# Fitting a nanobody to a mixed acidic and hydrophobic site on RuvC

This site combines an exposed strand, a neighboring helix and an aspartate-rich loop, so hydrophobic side chains sit close to charges that are costly to strip of water. The target is the crossover junction endodeoxyribonuclease RuvC from Bdellovibrio bacteriovorus, and the binder is a nanobody (VHH).

Target sequence: MSLVILGVDPGSRITGFGVVRVANGKIEHINHGVIVMDGDDAFPRRMTELGSAFREVMEKYKPEQVVIEKIFLGKNADSAFKLGHARGVIMYEAGLGGAEVQEYATRSVKKGVTGNGGASKEDVQAILKVMLSLKTISRIDASDALAMACYHAFEMKKKALMQRAVSL

Starting binder: EVQLVESGGRLVRTGGSLRLSCAASGFTSSIKWIGWFRQAPGKEREVVAAIRTIRGTTWHADFVKGRFTISRDNAKNTVYLQMNSLKPEDTAVYYCAASESLIPIDYDWDIDYWGQGTQVTVSS

Predicted starting complex, target first:
């Protein structure tokens, strides 16, 4: 039995994605990359382009689980709204594709992957390369997305172990 | 039939500049991105820059940002790579490539069409 997890690092100009398969308790890399929108385009058009490209990702990899970074208060209001719209497009397309959507805080993901919530992006990337047997991850946005997918895989394993311990 | 023909590769000194051209023909509306890749001897092929066929959105790899610029002449169906501040590490065969995917920059290099390549050599 295997499960495909898609991690997403939303952005109104660049959105990162990372795809892994969980099988036999192991995490296997499938692909990763970025979706690039033109910053000079009107915001609604950028969202249309994001949605179209993300739909292509959903159709290609058919993930059962989509994982997105949690939004926190305190961000610049304009940036927060733009990020919220990008997240809305991704959540809509994920739902149409039949995936369950999960959200995690960035610090939780870093801590789960590296053991250190304050880890640098370079530290996270280095661990992901080893974990997924990759020579390079050339895009930081894709690296962040892969980290979320891997973290979700760990959380699903923990939840399954907890449910077994509680069941009677 | 999609065809990509590169030109402009040559020997240049460190710090020099060079412009590569990719003449594209046979394109249909299915081609979403055109880009440049490079491969140094003994190394894996890597993406350098890409440009969308419709609105000209560009992307550049982090290792060339500020030094290389991709551009397109829609009238001539030609894509250019302007390379400035060249380093010996930039020595490689440079390939023009085209993709039918809206996601042109991924790990698997799911590229639909490749040119034959043009050699760029940067001397010390």
């Amino acid at each position: 039995m295997s499960l495909v997890i898609l991690g997403v690092d939303p952005g109104s100009r660049i959105t990162g994605f990372g795809v892994v398969r969980v099988a036999n308790g192991k995490i296997e890399h499938i692909n990763h990359g970025v979706i690039v929108m033109d910053g000079d385009d009107a915001f609604p058009r950028r969202m249309t382009e994001l949605g179209s490209a993300f739909r292509e990702v959903m159709e290609k990899y058919k993930p059962e689980q989509v994982v997105i970074e949690k939004i926190f208060l305190g961000k610049n209001a304009d940036s927060a709204f733009k990020l919220g719209h990008a997240r809305g497009v991704i959540m809509y397309e994920a739902g149409l594709g039949g995936a369950e959507v999960q959200e995690y805080a960035t610090r939780s993901v870093k801590k789960g992957v590296t053991g250190n919530g304050g880890a640098s992006k370079e530290d996270v990337q280095a661990i992901l390369k080893v974990m997924l047997s990759l020579k390079t991850i050339s895009r930081i946005d894709a690296s962040d997305a892969l980290a979320m997918a891997c973290y979700h895989a760990f959380e699903m394993k923990k939840k399954a172990l907890m449910q077994r311990a509680v069941s009677l | 039939e999609v065809q990509l023909v590169e030109s402009g590769g040559r020997l240049v000194r460190t710090g020099g500049s060079l412009r590569l051209s990719c003449a594209a023909s046979g394109f249909t509306s299915s081609i979403k991105w055109i880009g440049w890749f490079r491969q140094a001897p003994g190394k894996e092929r890597e993406v350098v820059a890409a440009i969308r066929t419709i609105r000209g959105t560009t992307w550049h790899a982090d290792f060339v940002k500020g030094r290389f610029t991709i551009s397109r002449d829609n009238a001539k169906n030609t894509v250019y790579l302007q390379m400035n501040s060249l380093k010996p590490e930039d020595t490689a065969v440079y390939y023009c490539a085209a993709s039918e995917s809206l996601i042109p920059i991924d790990y698997d290099w799911d590229i639909d069409y490749w040119g034959q390549g043009t050699q760029v050599t940067v001397s010390s």

Every structure and binding change here is a computational prediction, with no measurement to confirm it. Numbering runs sequentially along each chain, not by an antibody scheme. Each mutant is built on and compared with the reference, meaning the best design so far.

## W33->I and R52->D

These substitutions shrink an aromatic in CDR1 and reverse a charge in CDR2. The starting binder cannot be placed reliably, so the old contacts are unknown. In this mutant, the predicted hold on the target is weaker. Its placement is also uncertain, leaving no structural explanation, and neither substitution is kept.

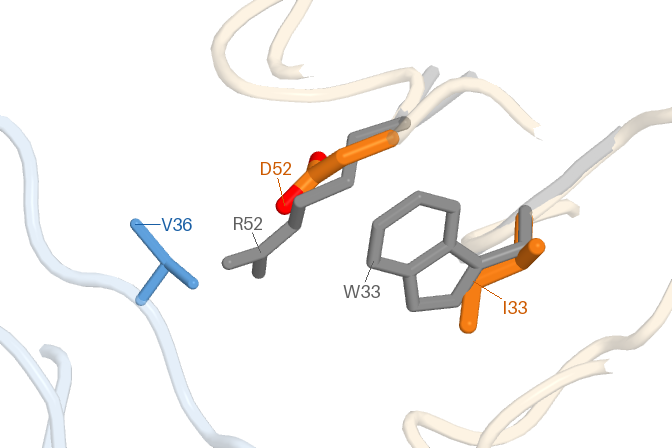
W33->I and R52->D near target V36, with the old binder overlaid on the new pose, old side chains gray, new ones orange and target residues blue. Dashes in these pictures mark polar contacts in a single prediction; the discussion ignores those that don't recur across predictions.

## W33->M and R52->T

The same positions, their partners still unknown, now take a flexible hydrophobe and a small polar residue. The target is predicted to be bound probably less well than by the reference. Again there is no trustworthy pose to interpret, and the starting binder stays.

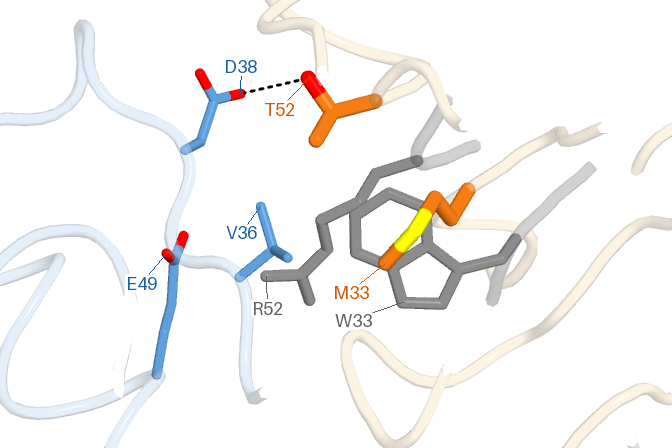
W33->M and R52->T with target V36, D38 and E49.

## I54->R and Y107->H

CDR2 gains a positive charge and CDR3 a smaller ring, at positions with no assignable contacts. Together they shift predicted binding strongly in the binder's favor, and this mutant becomes the reference.

A defined pose now emerges. R54 forms salt bridges with target D38, D41 and E49, despite lying near target R45, while H107 rests against target H32. Charge complementarity with the acidic patch is a plausible driver, although neither substitution is tested alone.

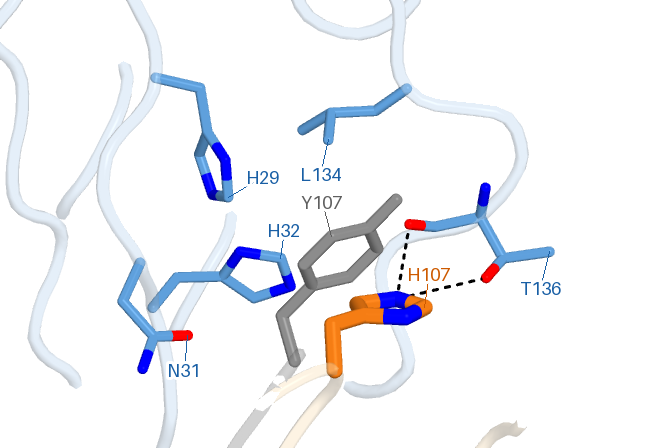
Y107->H among target H29, N31, H32, L134 and T136.

## L102->F

L102 in CDR3 lies against S52, A53 and E56 of the target helix. With phenylalanine, the modelled interaction probably loses strength, so leucine stays. The ring touches the same residues, while binder I103 loses target A53 and binder D62 loses its salt bridge to target R139. The extra bulk may displace the binder without reaching new surface itself.

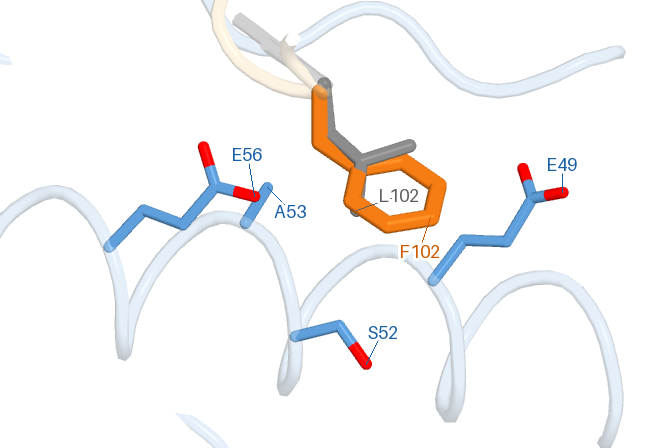
L102->F beside target E49, S52, A53 and E56.

## R55->G and D106->P

R55 in CDR2 contacts target D38 and pairs with target D41, while D106 in CDR3 hydrogen-bonds to target H32 and S138. In this mutant, the predicted hold is about unchanged, and the reference stands.

G55 only grazes target D38, and P106 skims target N31 to G33. Binder P104, however, gains contact with target I35 and V36. Either the lost polar contacts are worth little or the new packing compensates.

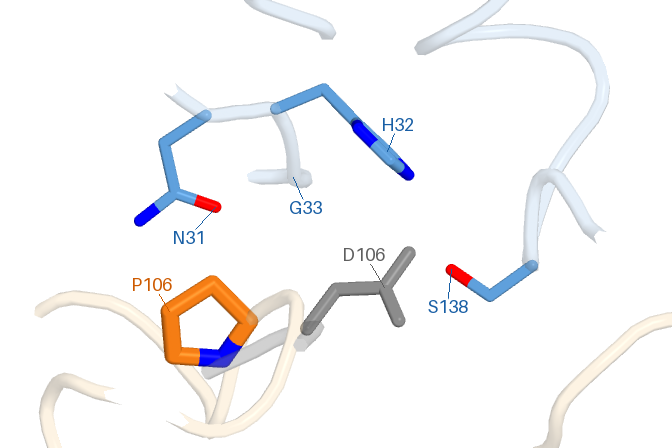
D106->P with target N31, H32, G33 and S138.

## P104->M and D106->P

P104 in CDR3 only brushes target V34, and D106 has its hydrogen bonds to target H32 and S138. Following these substitutions, the target is expected to be bound better, and both are carried forward.

M104 settles on target V36, whereas P106 has no lasting partner. Hydrophobic coverage of the strand by M104 is the likelier explanation, but the pair does not isolate it.

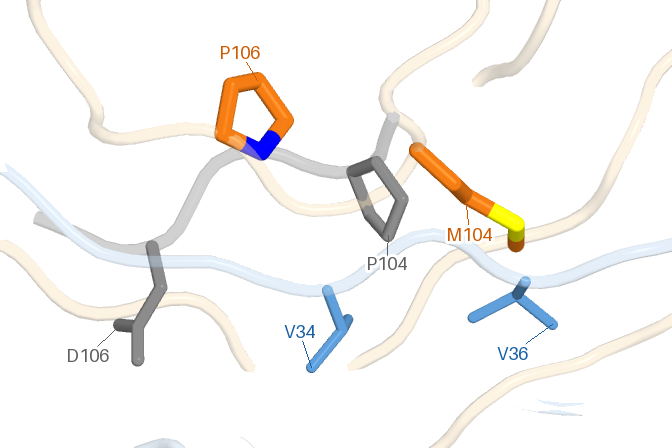
P104->M and D106->P near target V34 and V36, with the old binder overlaid on the new pose.

## H107->N and D110->T

Both CDR3 residues now contact target N31, and D110 also forms a salt bridge with target K60. Placed in the reference, these substitutions shift predicted binding unfavorably and are dropped. N107 makes only glancing contacts, and T110 makes no stable one. The changes seem to loosen this edge of the interface, though either could be responsible.

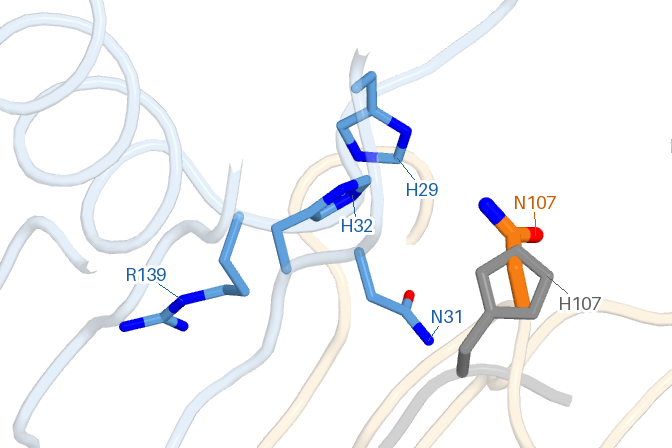
H107->N with target H29, N31, H32 and R139.

## D110->E

This lengthens the acid that links target N31 and K60. The modelled interaction keeps about the strength of the reference, so aspartate stays. E110 retains the salt bridge and lies along target K60, but gives up the hydrogen bond to target N31, apparently an even trade.

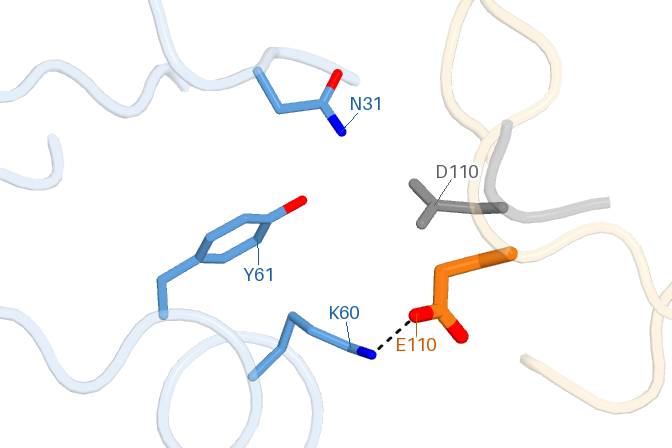
D110->E beside target N31, K60 and Y61.

## R55->S and M104->V

R55 engages target D38 and D41, and M104 covers target V36. In this mutant, the computed hold is essentially the same, and neither substitution is adopted.

S55 hydrogen-bonds to target D38. V104 contacts target V34 and forms a backbone-to-backbone hydrogen bond with it. These gains may offset the salt bridges lost from binder positions 55 and 52.

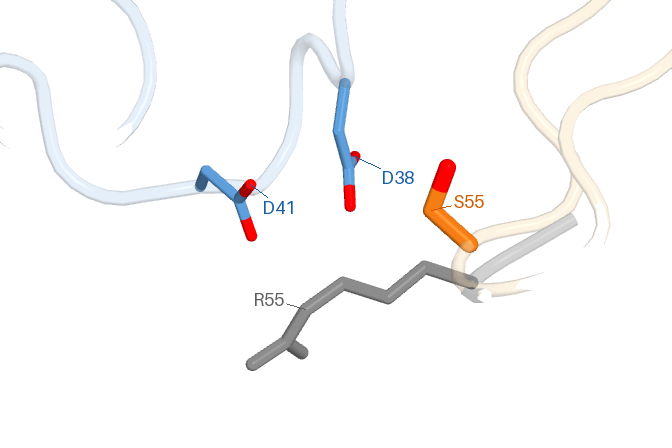
R55->S with target D38 and D41.

## M104->I

Here the methionine on target V36 changes alone. With isoleucine, the target is predicted to be bound better, making this the new reference.

I104 sits against target V34 and pairs with its backbone, and binder P106 now reaches target H32. Beta-branched residues favor the extended conformation that strand pairing needs, which may help here. Valine makes the same bond without a net gain, so either isoleucine's extra carbon matters or the accompanying R55->S masks a benefit.

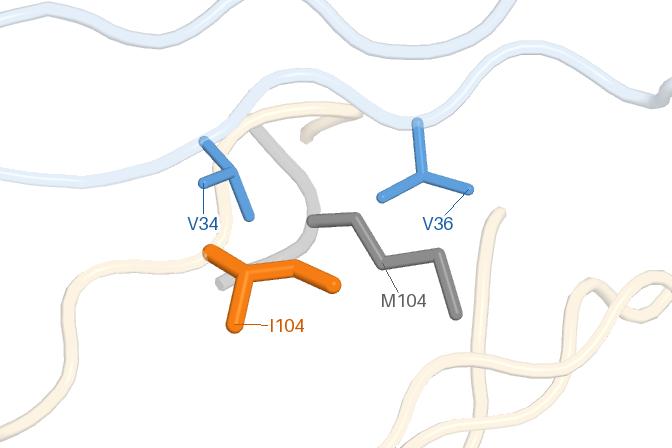
M104->I against target V34 and V36.

## T57->E and I105->A

T57 in CDR2 hydrogen-bonds to target D38 and the backbone of target G39, while I105 in CDR3 touches target F17. The two substitutions leave predicted binding about where it was and are not kept.

E57 preserves the backbone-mediated bonds and adds a salt bridge to target R13, but brings its charge near target D38. A105 no longer reaches target F17. The gains and costs plausibly cancel.

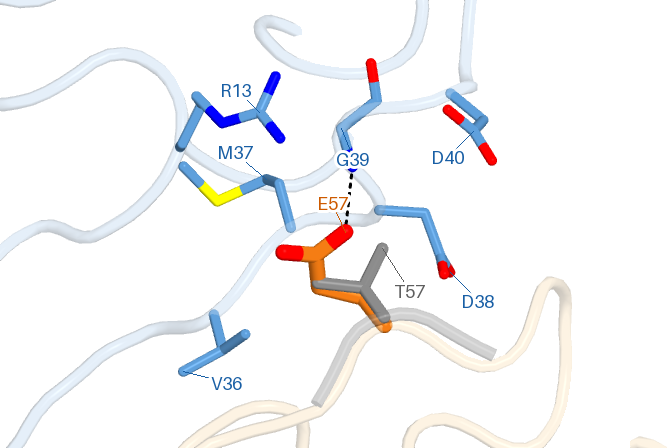
T57->E with target R13 and V36 through D40.

## P106->H

P106 leans on target H32. With histidine, the modelled interaction roughly matches the reference, and proline stays. Unlike proline, H106 has a backbone NH, and it pairs with the backbone of target H32 while also touching target T136. Binder R55 meanwhile loses contacts with the acidic loop, which may cancel the benefit.

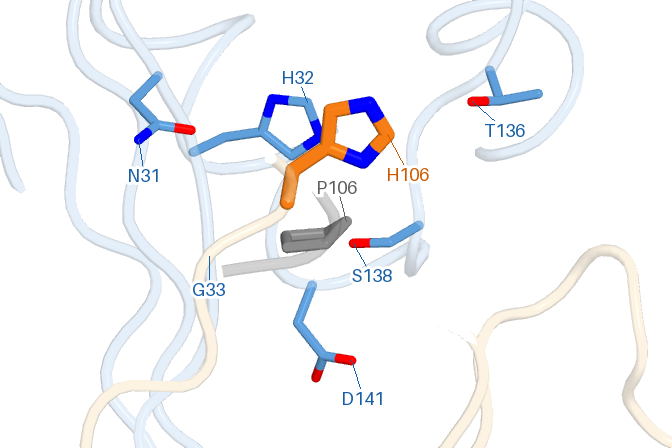
P106->H among target N31, H32, G33, T136, S138 and D141.

## R55->H and L102->M

R55 spans target D38, D40 and D41, and L102 now contacts target E49 and A53. In this mutant, the predicted hold is about the same, so the reference remains.

H55 covers the same loop residues, with a hydrogen bond replacing the salt bridge to target D41. M102 touches target M37 and E49. Both appear to be workable stand-ins, suggesting again that position 55 does not need a full charge.

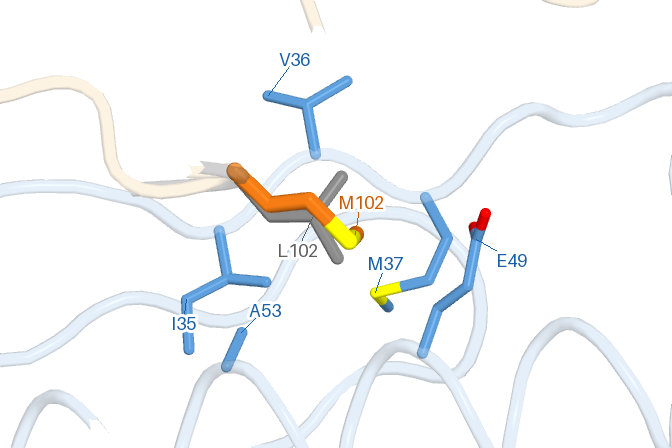
L102->M near target I35, V36, M37, E49 and A53.

## T57->I

T57, hydrogen-bonded to target D38 and G39, keeps its branching but loses its hydroxyl. Following this substitution, the target is expected to be bound less well, so threonine stays.

I57 still touches target D38, but its hydrogen bonds are gone, as is the bond from binder R52 to the backbone of target V36. Since glutamate retains some of this network and is tolerated in its pair, position 57 likely needs polarity.

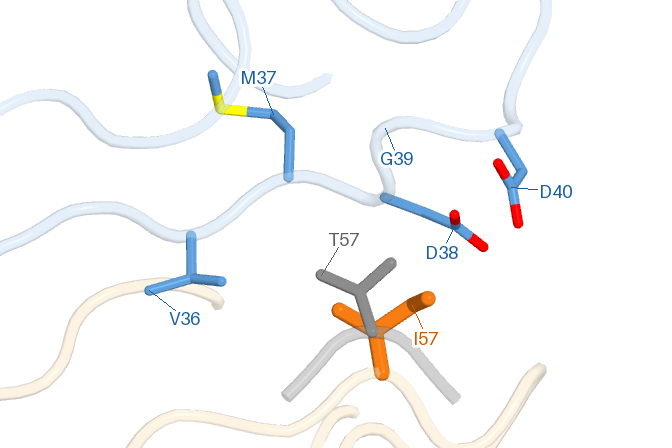
T57->I beside target V36 through D40.

## L102->I and I103->K

L102 contacts target E49 and A53, and its CDR3 neighbor I103 nestles among target F17, E56 and V57. These substitutions move predicted binding in the unfavorable direction and are discarded.

I102 adds contacts with target I35 and M37. K103 forms a salt bridge with target E56 but still lies against target F17 and V57. Desolvating a charge beside that hydrophobic patch may cost more than the bridge returns, although I102 could also contribute.

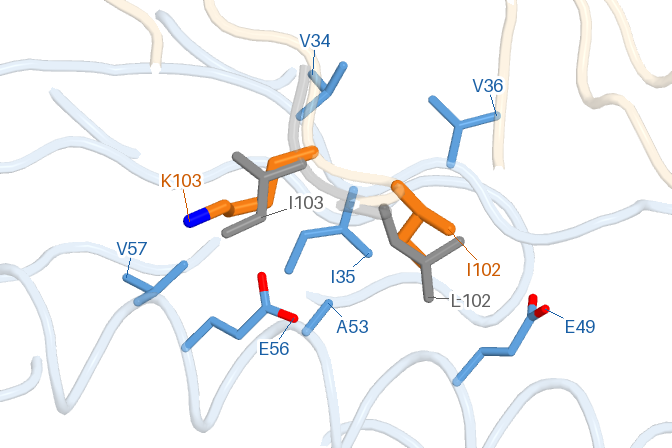
L102->I and I103->K with target V34, I35, V36, E49, A53, E56 and V57.

## R55->H and D110->W

R55 lies across the target's acidic loop, while D110 now only just reaches target K60. The modelled interaction of this mutant loses strength against the reference, and neither substitution is kept.

H55 behaves as before, and W110 lies on target K60 and Y61 and hydrogen-bonds to target E56. Because H55 is tolerated alongside M102, suspicion falls on tryptophan, but its new contacts do not explain the loss.

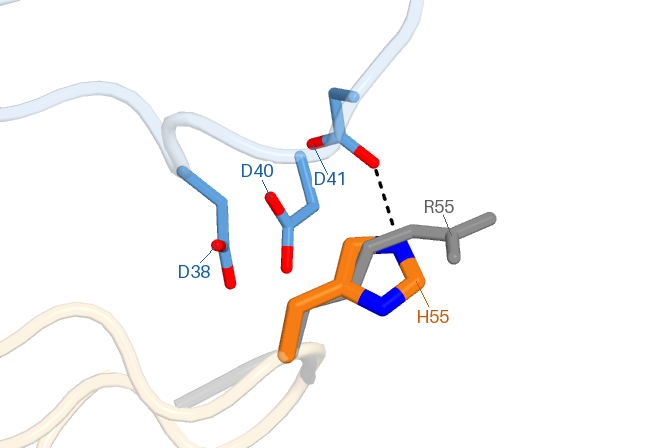
R55->H with target D38, D40 and D41.

## The resulting design

The best design overall is the M104->I mutant: EVQLVESGGRLVRTGGSLRLSCAASGFTSSIKWIGWFRQAPGKEREVVAAIRTRRGTTWHADFVKGRFTISRDNAKNTVYLQMNSLKPEDTAVYYCAASESLIIIPHDWDIDYWGQGTQVTVSS

Relative to the start, it carries I54->R, P104->I, D106->P and Y107->H. It is predicted to bind far better, with moderate confidence in the modelled interface.

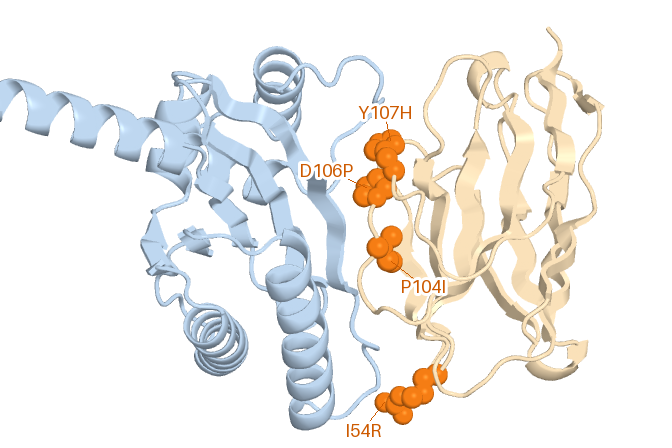
The whole final complex, with the target pale blue, the binder pale orange and side chains that differ from the start as orange spheres.

## What this target wants from a binder

The predictions favor a positive, hydrogen-bonding CDR2. Binder R52 pairs with target D38 and E49, binder R54 pairs with target D41, and a polar residue at binder position 57 secures target D38 and G39.

In CDR3 they favor aliphatic side chains: L102 on the target helix, I103 against target F17 and V57, and I104 paired with the strand at target V34. H107 and an acid at binder position 110 are worth retaining, though that evidence comes mostly from paired substitutions. Binder positions 55 and 106 appear permissive.

The predictions argue against a hydrophobe such as isoleucine at binder position 57 and, probably, an aromatic at 102. Paired substitutions also caution against lysine at 103, tryptophan at 110, and replacing W33 and R52 together. Extra contacts are a poor guide by themselves, since several mutants add hydrogen bonds or salt bridges with no predicted gain.